The target is the nucleotidyltransferase domain-containing protein from Hydrogenimonas thermophila.

Target sequence: MFYEKSRIYGTTKKLDIETLKKFFNDKRLSFVKVALLFGSRAEGKEHLRSDYDFALLMDEKADDGWGVKAKAYDLIGEIFDLDECDFDIVDLSCANSCIIDSIKDSFIILKGSEDEVSRVFTKYNK

Starting binder, a 63-residue miniprotein: GKSEAEIRLFARLYELMALYAEAKARGDEEAARRVAAEGRRVVAMIFAYQDIRFQRKKEEEQQ

Backbone model:
Amino acid sequence: MFYEKSRIYGTTKKLDIETLKKFFNDKRLSFVKVALLFGSRAEGKEHLRSDYDFALLMDEKADDGWGVKAKAYDLIGEIFDLDECDFDIVDLSCANSCIIDSIKDSFIILKGSEDEVSRVFTKYNK
Amino acid sequence: GKSEAEIRLFARLYELMALYAEAKARGDEEAARRVAAEGRRVVAMIFAYQDIRFQRKKEEEQQ
């Protein structure tokens, strides 16, 4: 088991899937109901500077004046020890169909049941 | 990856989050409202950049 080595010389911190799952279970992220990893790190095509691409379903009741997206960016950066240049967040409640199609092709569930995830994608099924 | 423009938008967003917290701490609700409105516009711009990046990636995979 390895901790992230370093971001020395501009590399993005390496976090394995089990660590990502553990971090999404932090109580401060309880408003995140579903978390998916997609993109290059989910496909095994990443390089040292690849971003983490997260797709999240979030409870809007957690909004304290800024929107839950901004809250998620702040907390994930803190909990995962990532800079804003290291990750993206897609909001599963309002993403456009092109982004949703990309996520459907290849993703890893970090938080949430398969049933919850299936219901998210059923919303976009035509 | 993110462009320089996107990275600057994130830097602006975090600056606005700090200004919002400061305004709330001093009870200046009008300032807090103005900062939050700008923050939501910055978030919208960040997601517009994301949409363009993901659309371009999808088109390249199909072509």
């Amino acid at each position: 088991m390895f901790y992230e080595k370093s971001r020395i010389y501009g590399t993005t911190k390496k976090l394995d899937i089990e660590t990502l799952k553990k971090f999404f279970n932090d109580k401060r992220l309880s408003f995140v109901k579903v978390a998916l990893l997609f993109g290059s790190r989910a496909e095994g095509k990443e390089h040292l500077r690849s971003d983490y691409d997260f797709a999240l379903l979030m409870d809007e009741k957690a909004d304290d004046g800024w929107g839950v997206k901004a809250k998620a960016y702040d907390l994930i950066g803190e909990i995962f020890d990532l800079d804003e240049c290291d990750f993206d967040i897609v909001d599963l409640s309002c993403a456009n169909s092109c982004i949703i199609d990309s996520i459907k092709d290849s993703f890893i569930i970090l938080k949430g049941s398969e049933d919850e995830v299936s219901r998210v994608f059923t919303k976009y099924n035509k | 990856g993110k462009s320089e423009a996107e990275i600057r938008l994130f830097a602006r967003l975090y600056e606005l989050m700090a200004l919002y917290a400061e305004a709330k701490a001093r009870g200046d609700e009008e300032a807090a409202r103005r900062v939050a409105a700008e923050g939501r516009r910055v978030v919208a711009m960040i997601f517009a950049y994301q949409d363009i990046r993901f659309q371009r990636k999808k088109e390249e995979e199909q072509q």

Every structure and every outcome here is computed, not measured, so read each effect on binding as a prediction drawn from models.

Will aspartate 51 to glutamine let the binder engage the target more strongly? The residue sits in the binder's second helix, and the starting design serves as the running best for now. The model cannot place that design on the target with any confidence, so what Asp51 touches is unknown.

Prediction: No, about as strongly. The starting design stays the running best, with Asp51 in place. In the model, the binder's new Gln51 only grazes the target's Asn96. The replacement removes a negative charge and offers a polar side chain instead, but so slight a contact probably adds little by itself.

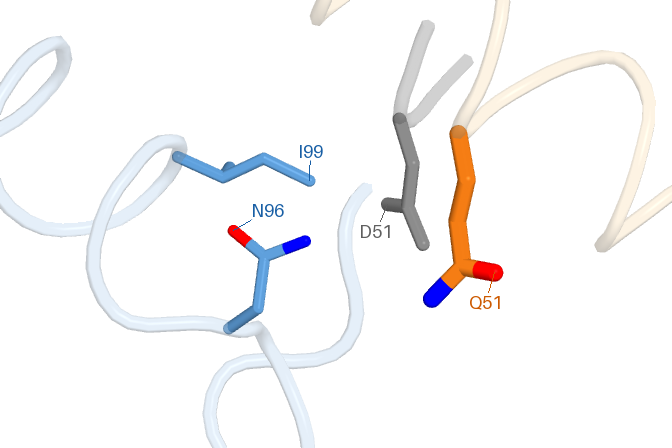
Binder aspartate 51 to glutamine, with the old side chain in gray, the new one in orange and target residues Asn96 and Ile99 in blue. The close-ups each come from a single predicted structure, whose polar contacts are dashed; a bond that most other predictions lack is treated as absent in the text.

Does glutamine 50 to threonine undermine what the running best already does well against the target? This is the neighboring position in the binder's second helix. Here too, the old residue's contacts are unknown, because the starting design has no trustworthy placement.

Prediction: No, it builds on it, and the gain is plain. This variant becomes the running best. The model now places the binder with confidence, and Thr50 rests against the target's Asp88. Threonine is shorter than glutamine, so it may simply fit more easily beside that residue.

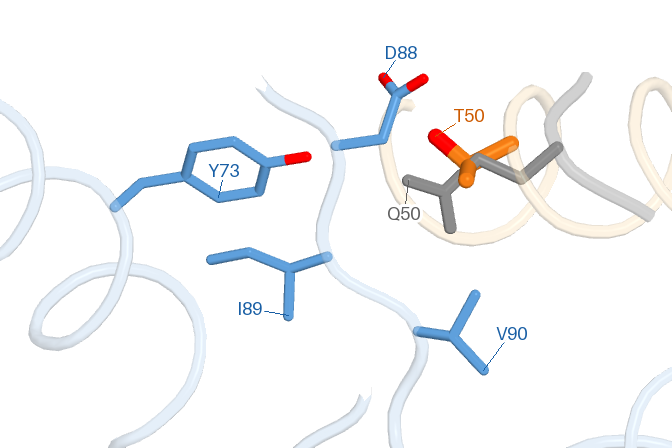
Binder glutamine 50 to threonine, near target residues Tyr73, Asp88, Ile89 and Val90.

Can you tell me, please, whether binding to the target gets worse or better with a variant that combines phenylalanine 10 to tryptophan, phenylalanine 54 to lysine and glutamine 55 to arginine? Phe10, in the binder's first helix, lies against the target's Tyr73 and Glu84. Phe54, in the second helix, covers Phe38, Asp53, Asp88, Val90 and Ile99 of the target. Its neighbor Gln55 lightly meets Asn96 and Ile99.

Prediction: Worse, most likely, and by a wide margin. The running best is unchanged. The model loses its confident placement, so there are no new contacts to read. Putting a charged chain where Phe54 meets several greasy target residues is a plausible cause, but three replacements arrive together and none can be singled out.

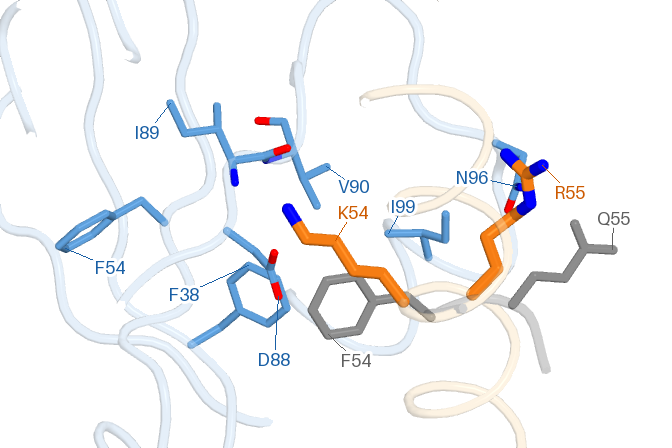
Binder phenylalanine 54 to lysine and glutamine 55 to arginine, laid onto the earlier design's pose, near target residues Phe38, Phe54, Asp88, Ile89, Val90, Asn96 and Ile99.

Say whether valine 43 to tyrosine hurts or helps the binder's binding to the target. Val43 is in the binder's second helix, nestled against the target's Lys69 and Ala70.

Prediction: Hurts, and badly. The running best keeps Val43. No reliable placement comes back for the tyrosine variant, so its contacts cannot be described. Tyrosine is much bulkier than valine, and the interface as it stands may not have room for it.

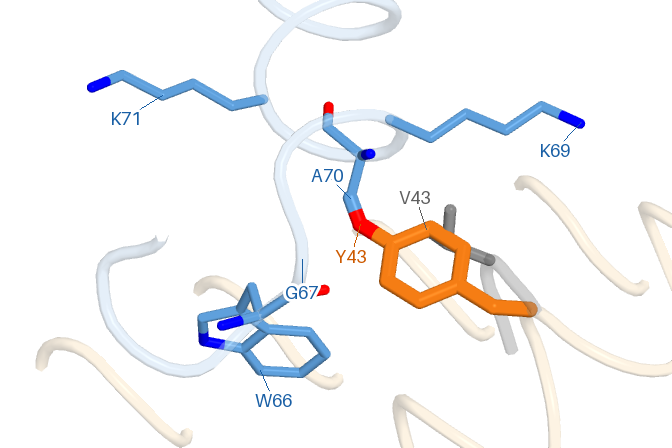
Binder valine 43 to tyrosine, near target residues Trp66, Gly67, Lys69, Ala70 and Lys71.

Were the binder to carry lysine 2 to glutamate, how would it fare against the target relative to the running best? Lys2 lies in the loop ahead of the binder's first helix. Its side chain hydrogen-bonds to the backbone of the target's Glu84 and Phe87, lies along Glu84 and forms a salt bridge with Asp88.

Prediction: Likely far worse than the running best, which therefore keeps Lys2. The model no longer offers a dependable pose. The likely reason is charge: glutamate would set a negative group among the target's own acids, where lysine brings a positive one.

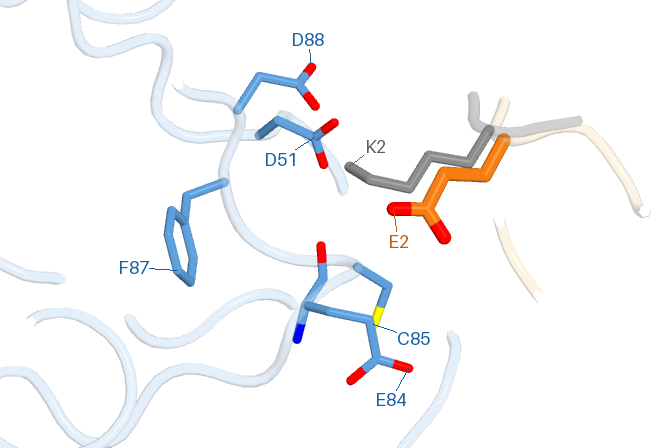
Binder lysine 2 to glutamate, laid onto the earlier design's pose, near target residues Asp51, Glu84, Cys85, Phe87 and Asp88.

Describe how the phenylalanine 10 to asparagine variant binds the target compared with the running best. Phe10 sits in the binder's first helix, with its ring against the target's Tyr73 and Glu84.

Prediction: It binds much more weakly than the running best, which stays as it is. The model cannot settle on a pose. Asparagine is smaller and polar, so it probably cannot replace the greasy surface that phenylalanine offers Tyr73.

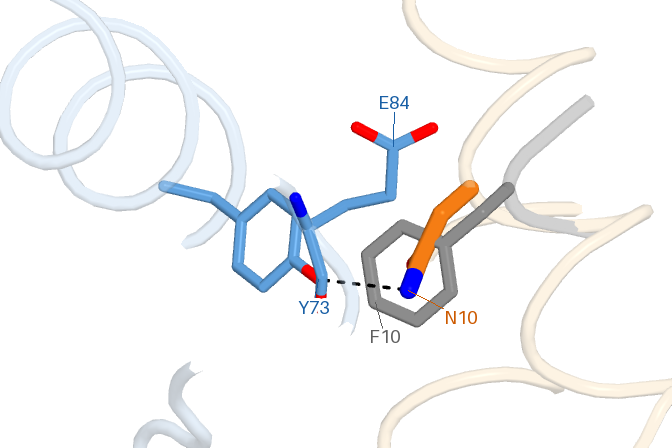
Binder phenylalanine 10 to asparagine, near target residues Tyr73 and Glu84.

Will tyrosine 14 to phenylalanine, tyrosine 20 to leucine and arginine 53 to phenylalanine, made together, let the binder engage the target more strongly? Tyr14 and Tyr20 are in the binder's first helix: the former brushes the target's Glu84, the latter lies against Trp66. Arg53, in the second helix, forms a salt bridge with Asp88.

Prediction: No, far less strongly. The running best carries on without them. Confidence in the placement disappears, leaving no new contacts to compare. Phenylalanine cannot form the salt bridge that arginine makes, which may matter, though the round does not separate that loss from the other two replacements.

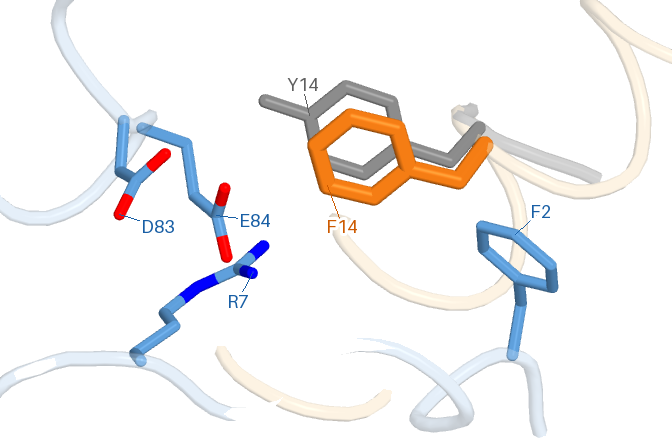
Binder tyrosine 14 to phenylalanine, laid onto the earlier design's pose, near target residues Phe2, Arg7, Asp83 and Glu84.

Does tyrosine 20 to serine undermine what the running best already does well against the target? The first-helix Tyr20 has its ring against the target's Trp66.

Prediction: Yes, it undermines it, by a clear but not drastic amount. Tyr20 stays in the running best. The binder keeps a confident pose, and Ser20 still touches Trp66. Serine is small and has no ring, so it likely covers less of that tryptophan.

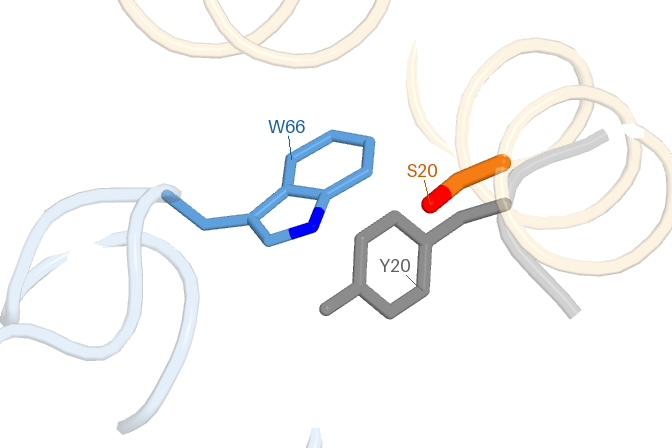
Binder tyrosine 20 to serine, near target residue Trp66.

Can you tell me, please, whether binding to the target gets worse or better with the alanine 36 to tyrosine variant? Ala36 is in the binder's second helix and makes only light contact with the target's Gly65 and Trp66.

Prediction: Worse, most likely, and severely so. The running best holds on to Ala36. The model is unsure where the variant sits. Size is the probable trouble, since a large ring takes the place of a very small side chain close to the target.

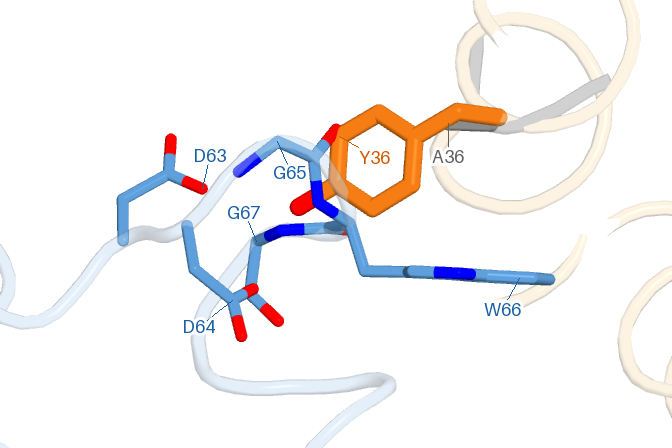
Binder alanine 36 to tyrosine, laid onto the earlier design's pose, near target residues Asp63, Asp64, Gly65, Trp66 and Gly67.

Say whether leucine 16 to proline hurts or helps the binder's binding to the target. Leu16 belongs to the binder's first helix and lies against the target's Trp66.

Prediction: Hurts, by a large amount. The running best keeps Leu16. There is no credible pose for the variant. Proline commonly disrupts helices, so the damage may reach the binder's own fold as well as this one contact.

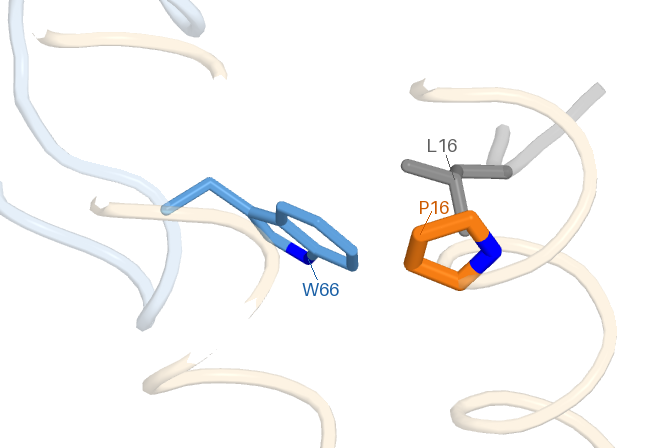
Binder leucine 16 to proline, near target residue Trp66.

Were the binder to carry tyrosine 20 to tryptophan, valine 43 to tyrosine and aspartate 51 to glutamine together, how would it fare against the target relative to the running best? Tyr20 lies against the target's Trp66, Val43 against Lys69 and Ala70, and Asp51 against Ile99.

Prediction: Likely far better than the running best, whose place it takes. Trp20 still meets the target's Trp66. Tyr43 now reaches Trp66, Lys69, Ala70 and Tyr73, and the side chain of Gln51 hydrogen-bonds to the backbone of Asn96. Elsewhere, the binder's Arg40 gains a salt bridge with Asp63. There are costs: Leu13 loses its packing against Trp66, Phe54 lets go of Ile99, and Glu6 comes near Asp88, which has the same charge. The added aromatic surface around Trp66 may explain much of the gain, but credit belongs to the set. Tyrosine at 43 fails badly by itself, and glutamine at 51 changes little when placed alone in the starting design.

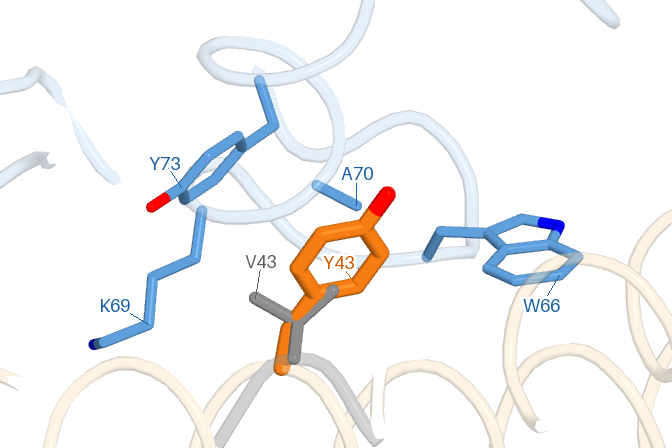
Binder valine 43 to tyrosine, near target residues Trp66, Lys69, Ala70 and Tyr73.

Describe how the variant with phenylalanine 10 to aspartate, leucine 13 to histidine and alanine 36 to aspartate binds the target compared with the running best. Phe10 lies against the target's Tyr73 and Glu84. Leu13, also in the first helix, skims Trp66, and Ala36 in the second helix packs against that same tryptophan.

Prediction: It binds far more weakly than the running best, which does not change. The pose is no longer trustworthy. All three replacements trade greasy side chains for polar or charged ones, which probably suits Tyr73 and Trp66 poorly, but their separate shares are unknown.

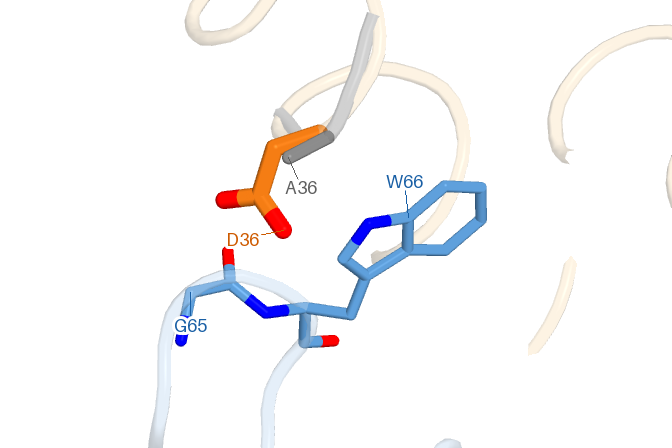
Binder alanine 36 to aspartate, laid onto the earlier design's pose, near target residues Gly65 and Trp66.

Will lysine 58 to arginine let the binder engage the target more strongly? Lys58 is toward the end of the binder's second helix, where it packs against the target's Cys98.

Prediction: No, far less strongly. Lys58 remains in the running best. The model finds no pose it can stand behind. Both side chains are long and positively charged, so the contacts do not explain so large a drop.

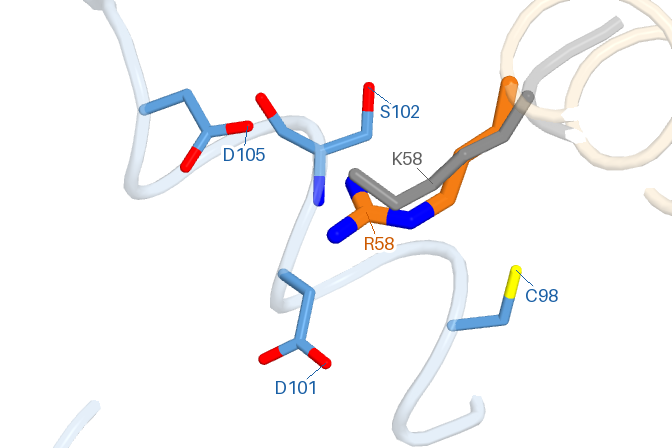
Binder lysine 58 to arginine, near target residues Cys98, Asp101, Ser102 and Asp105.

Does the set of lysine 24 to arginine, phenylalanine 47 to glutamine and lysine 58 to arginine undermine what the running best already does well against the target? Lys24, in the first helix, has no lasting contact with the target. Phe47, in the second, packs against Lys69, Tyr73, Ile89 and Asp91, while Lys58 meets Cys98.

Prediction: Yes, it undermines it, plainly though not drastically. The running best stands. The pose is confident but shifted. Gln47 hydrogen-bonds to the target's Tyr73 and to the backbone of Ile89 and Asp91, and Arg58 forms a salt bridge with the target's Glu43. Meanwhile, the binder's Lys2 and Phe10 lose their packing against Glu84. New polar contacts evidently do not make up for what is lost, perhaps including the ring of Phe47, though the replacements cannot be separated.

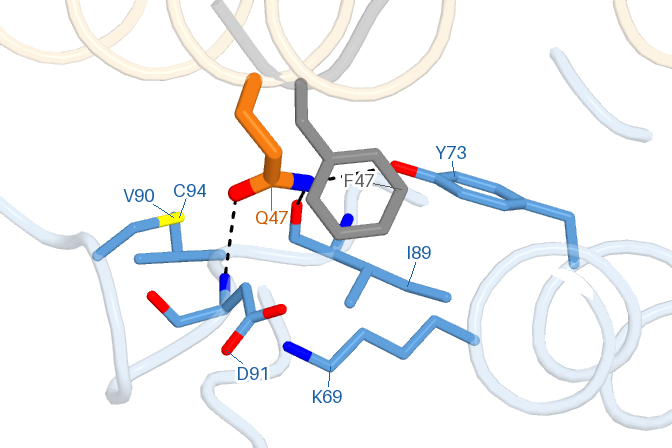
Binder phenylalanine 47 to glutamine, near target residues Lys69, Tyr73, Ile89, Val90, Asp91 and Cys94.

Can you tell me, please, whether binding to the target gets worse or better with the isoleucine 46 to methionine variant? Ile46 sits in the binder's second helix and packs against the target's Tyr73.

Prediction: Worse, most likely, and by a lot. The running best keeps Ile46. Again, no pose earns confidence. Methionine is greasy too, so loss of that character is not the answer; its longer, more flexible chain may fit less well here.

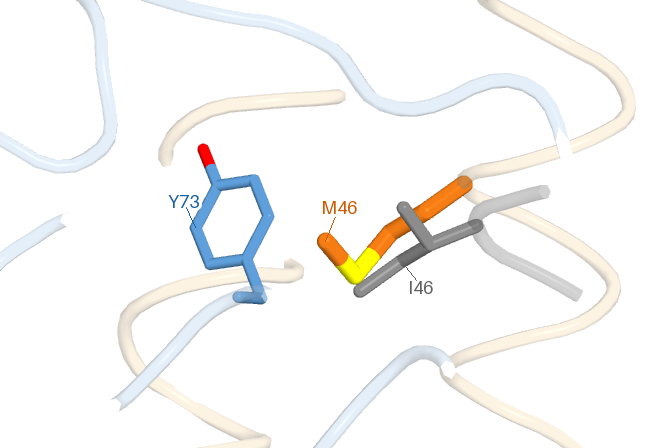
Binder isoleucine 46 to methionine, near target residue Tyr73.

Say whether glycine 39 to phenylalanine, tyrosine 43 to tryptophan and isoleucine 46 to valine, taken together, hurt or help the binder's binding to the target. All three positions are in the second helix. Gly39 just reaches the target's Trp66, Tyr43 packs against Trp66, Lys69, Ala70 and Tyr73, and Ile46 lies against Tyr73.

Prediction: They hurt, and greatly. The running best is kept as it was. The model gives no firm placement. A large ring in place of glycine could crowd the helix against the target, but the other two replacements may share the blame.

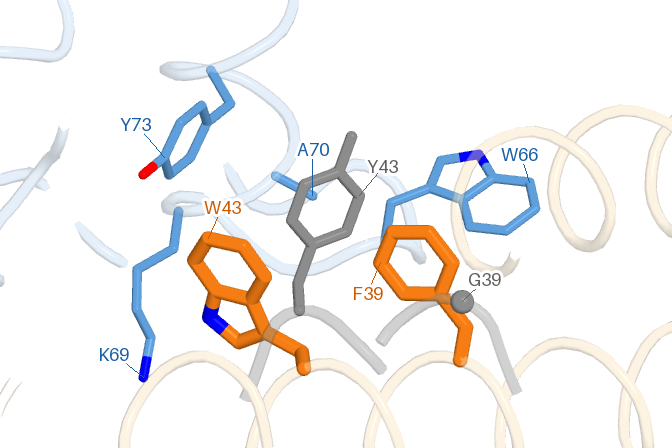
Binder tyrosine 43 to tryptophan and glycine 39 to phenylalanine, near target residues Trp66, Lys69, Ala70 and Tyr73.

The overall best is the design with Trp20, Tyr43, Thr50 and Gln51, which is predicted to bind far better than the starting one.

Final binder: GKSEAEIRLFARLYELMALWAEAKARGDEEAARRVAAEGRRVYAMIFAYTQIRFQRKKEEEQQ

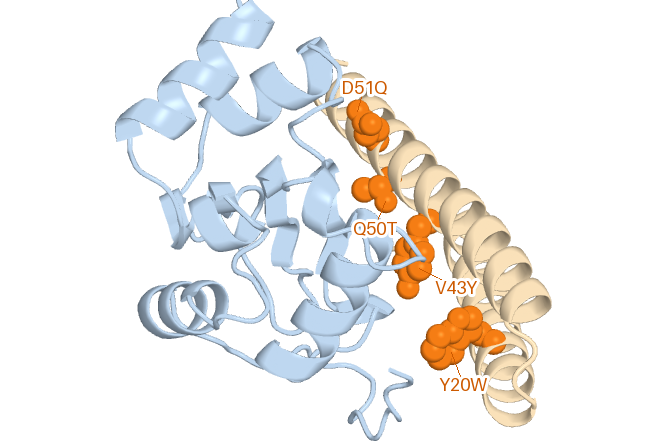
The whole final complex, with the target in pale blue, the binder in pale orange and the side chains that differ from the start as orange spheres.

What does this target want from a binder? The predictions favor a greasy, closely fitted surface with positive charges at its acidic spots. Around the target's Trp66, they favor leucine at 16 and an aromatic residue at 20, where serine does worse. Position 36 should stay small: tyrosine there fails alone, and aspartate fails as part of a set. Tyrosine at 43 is favored only alongside Trp20 and Gln51, so it is best treated as part of that group.

Near the target's Tyr73, phenylalanine at 10 and isoleucine at 46 look hard to replace, since asparagine and methionine each fail alone. Phenylalanine at 47 and 54 also seems worth keeping, though replacements there are tried only in company.

Beside the target's Asp88, lysine at 2 is strongly favored over glutamate. Arginine at 53 makes a similar salt bridge, but its loss is never tested alone. Arg40 pairs with Asp63 in the final model and is untested. Threonine at 50 is favored over glutamine, glutamine at 51 seems useful mainly in combination, and lysine at 58 is favored over arginine for reasons the contacts leave open.

The predictions advise against negative charge near Glu84 and Asp88, proline within the first helix, and bulk where the binder's helix runs close to the target. Glu6, close to Asp88 in the final model, is an untested place to look next.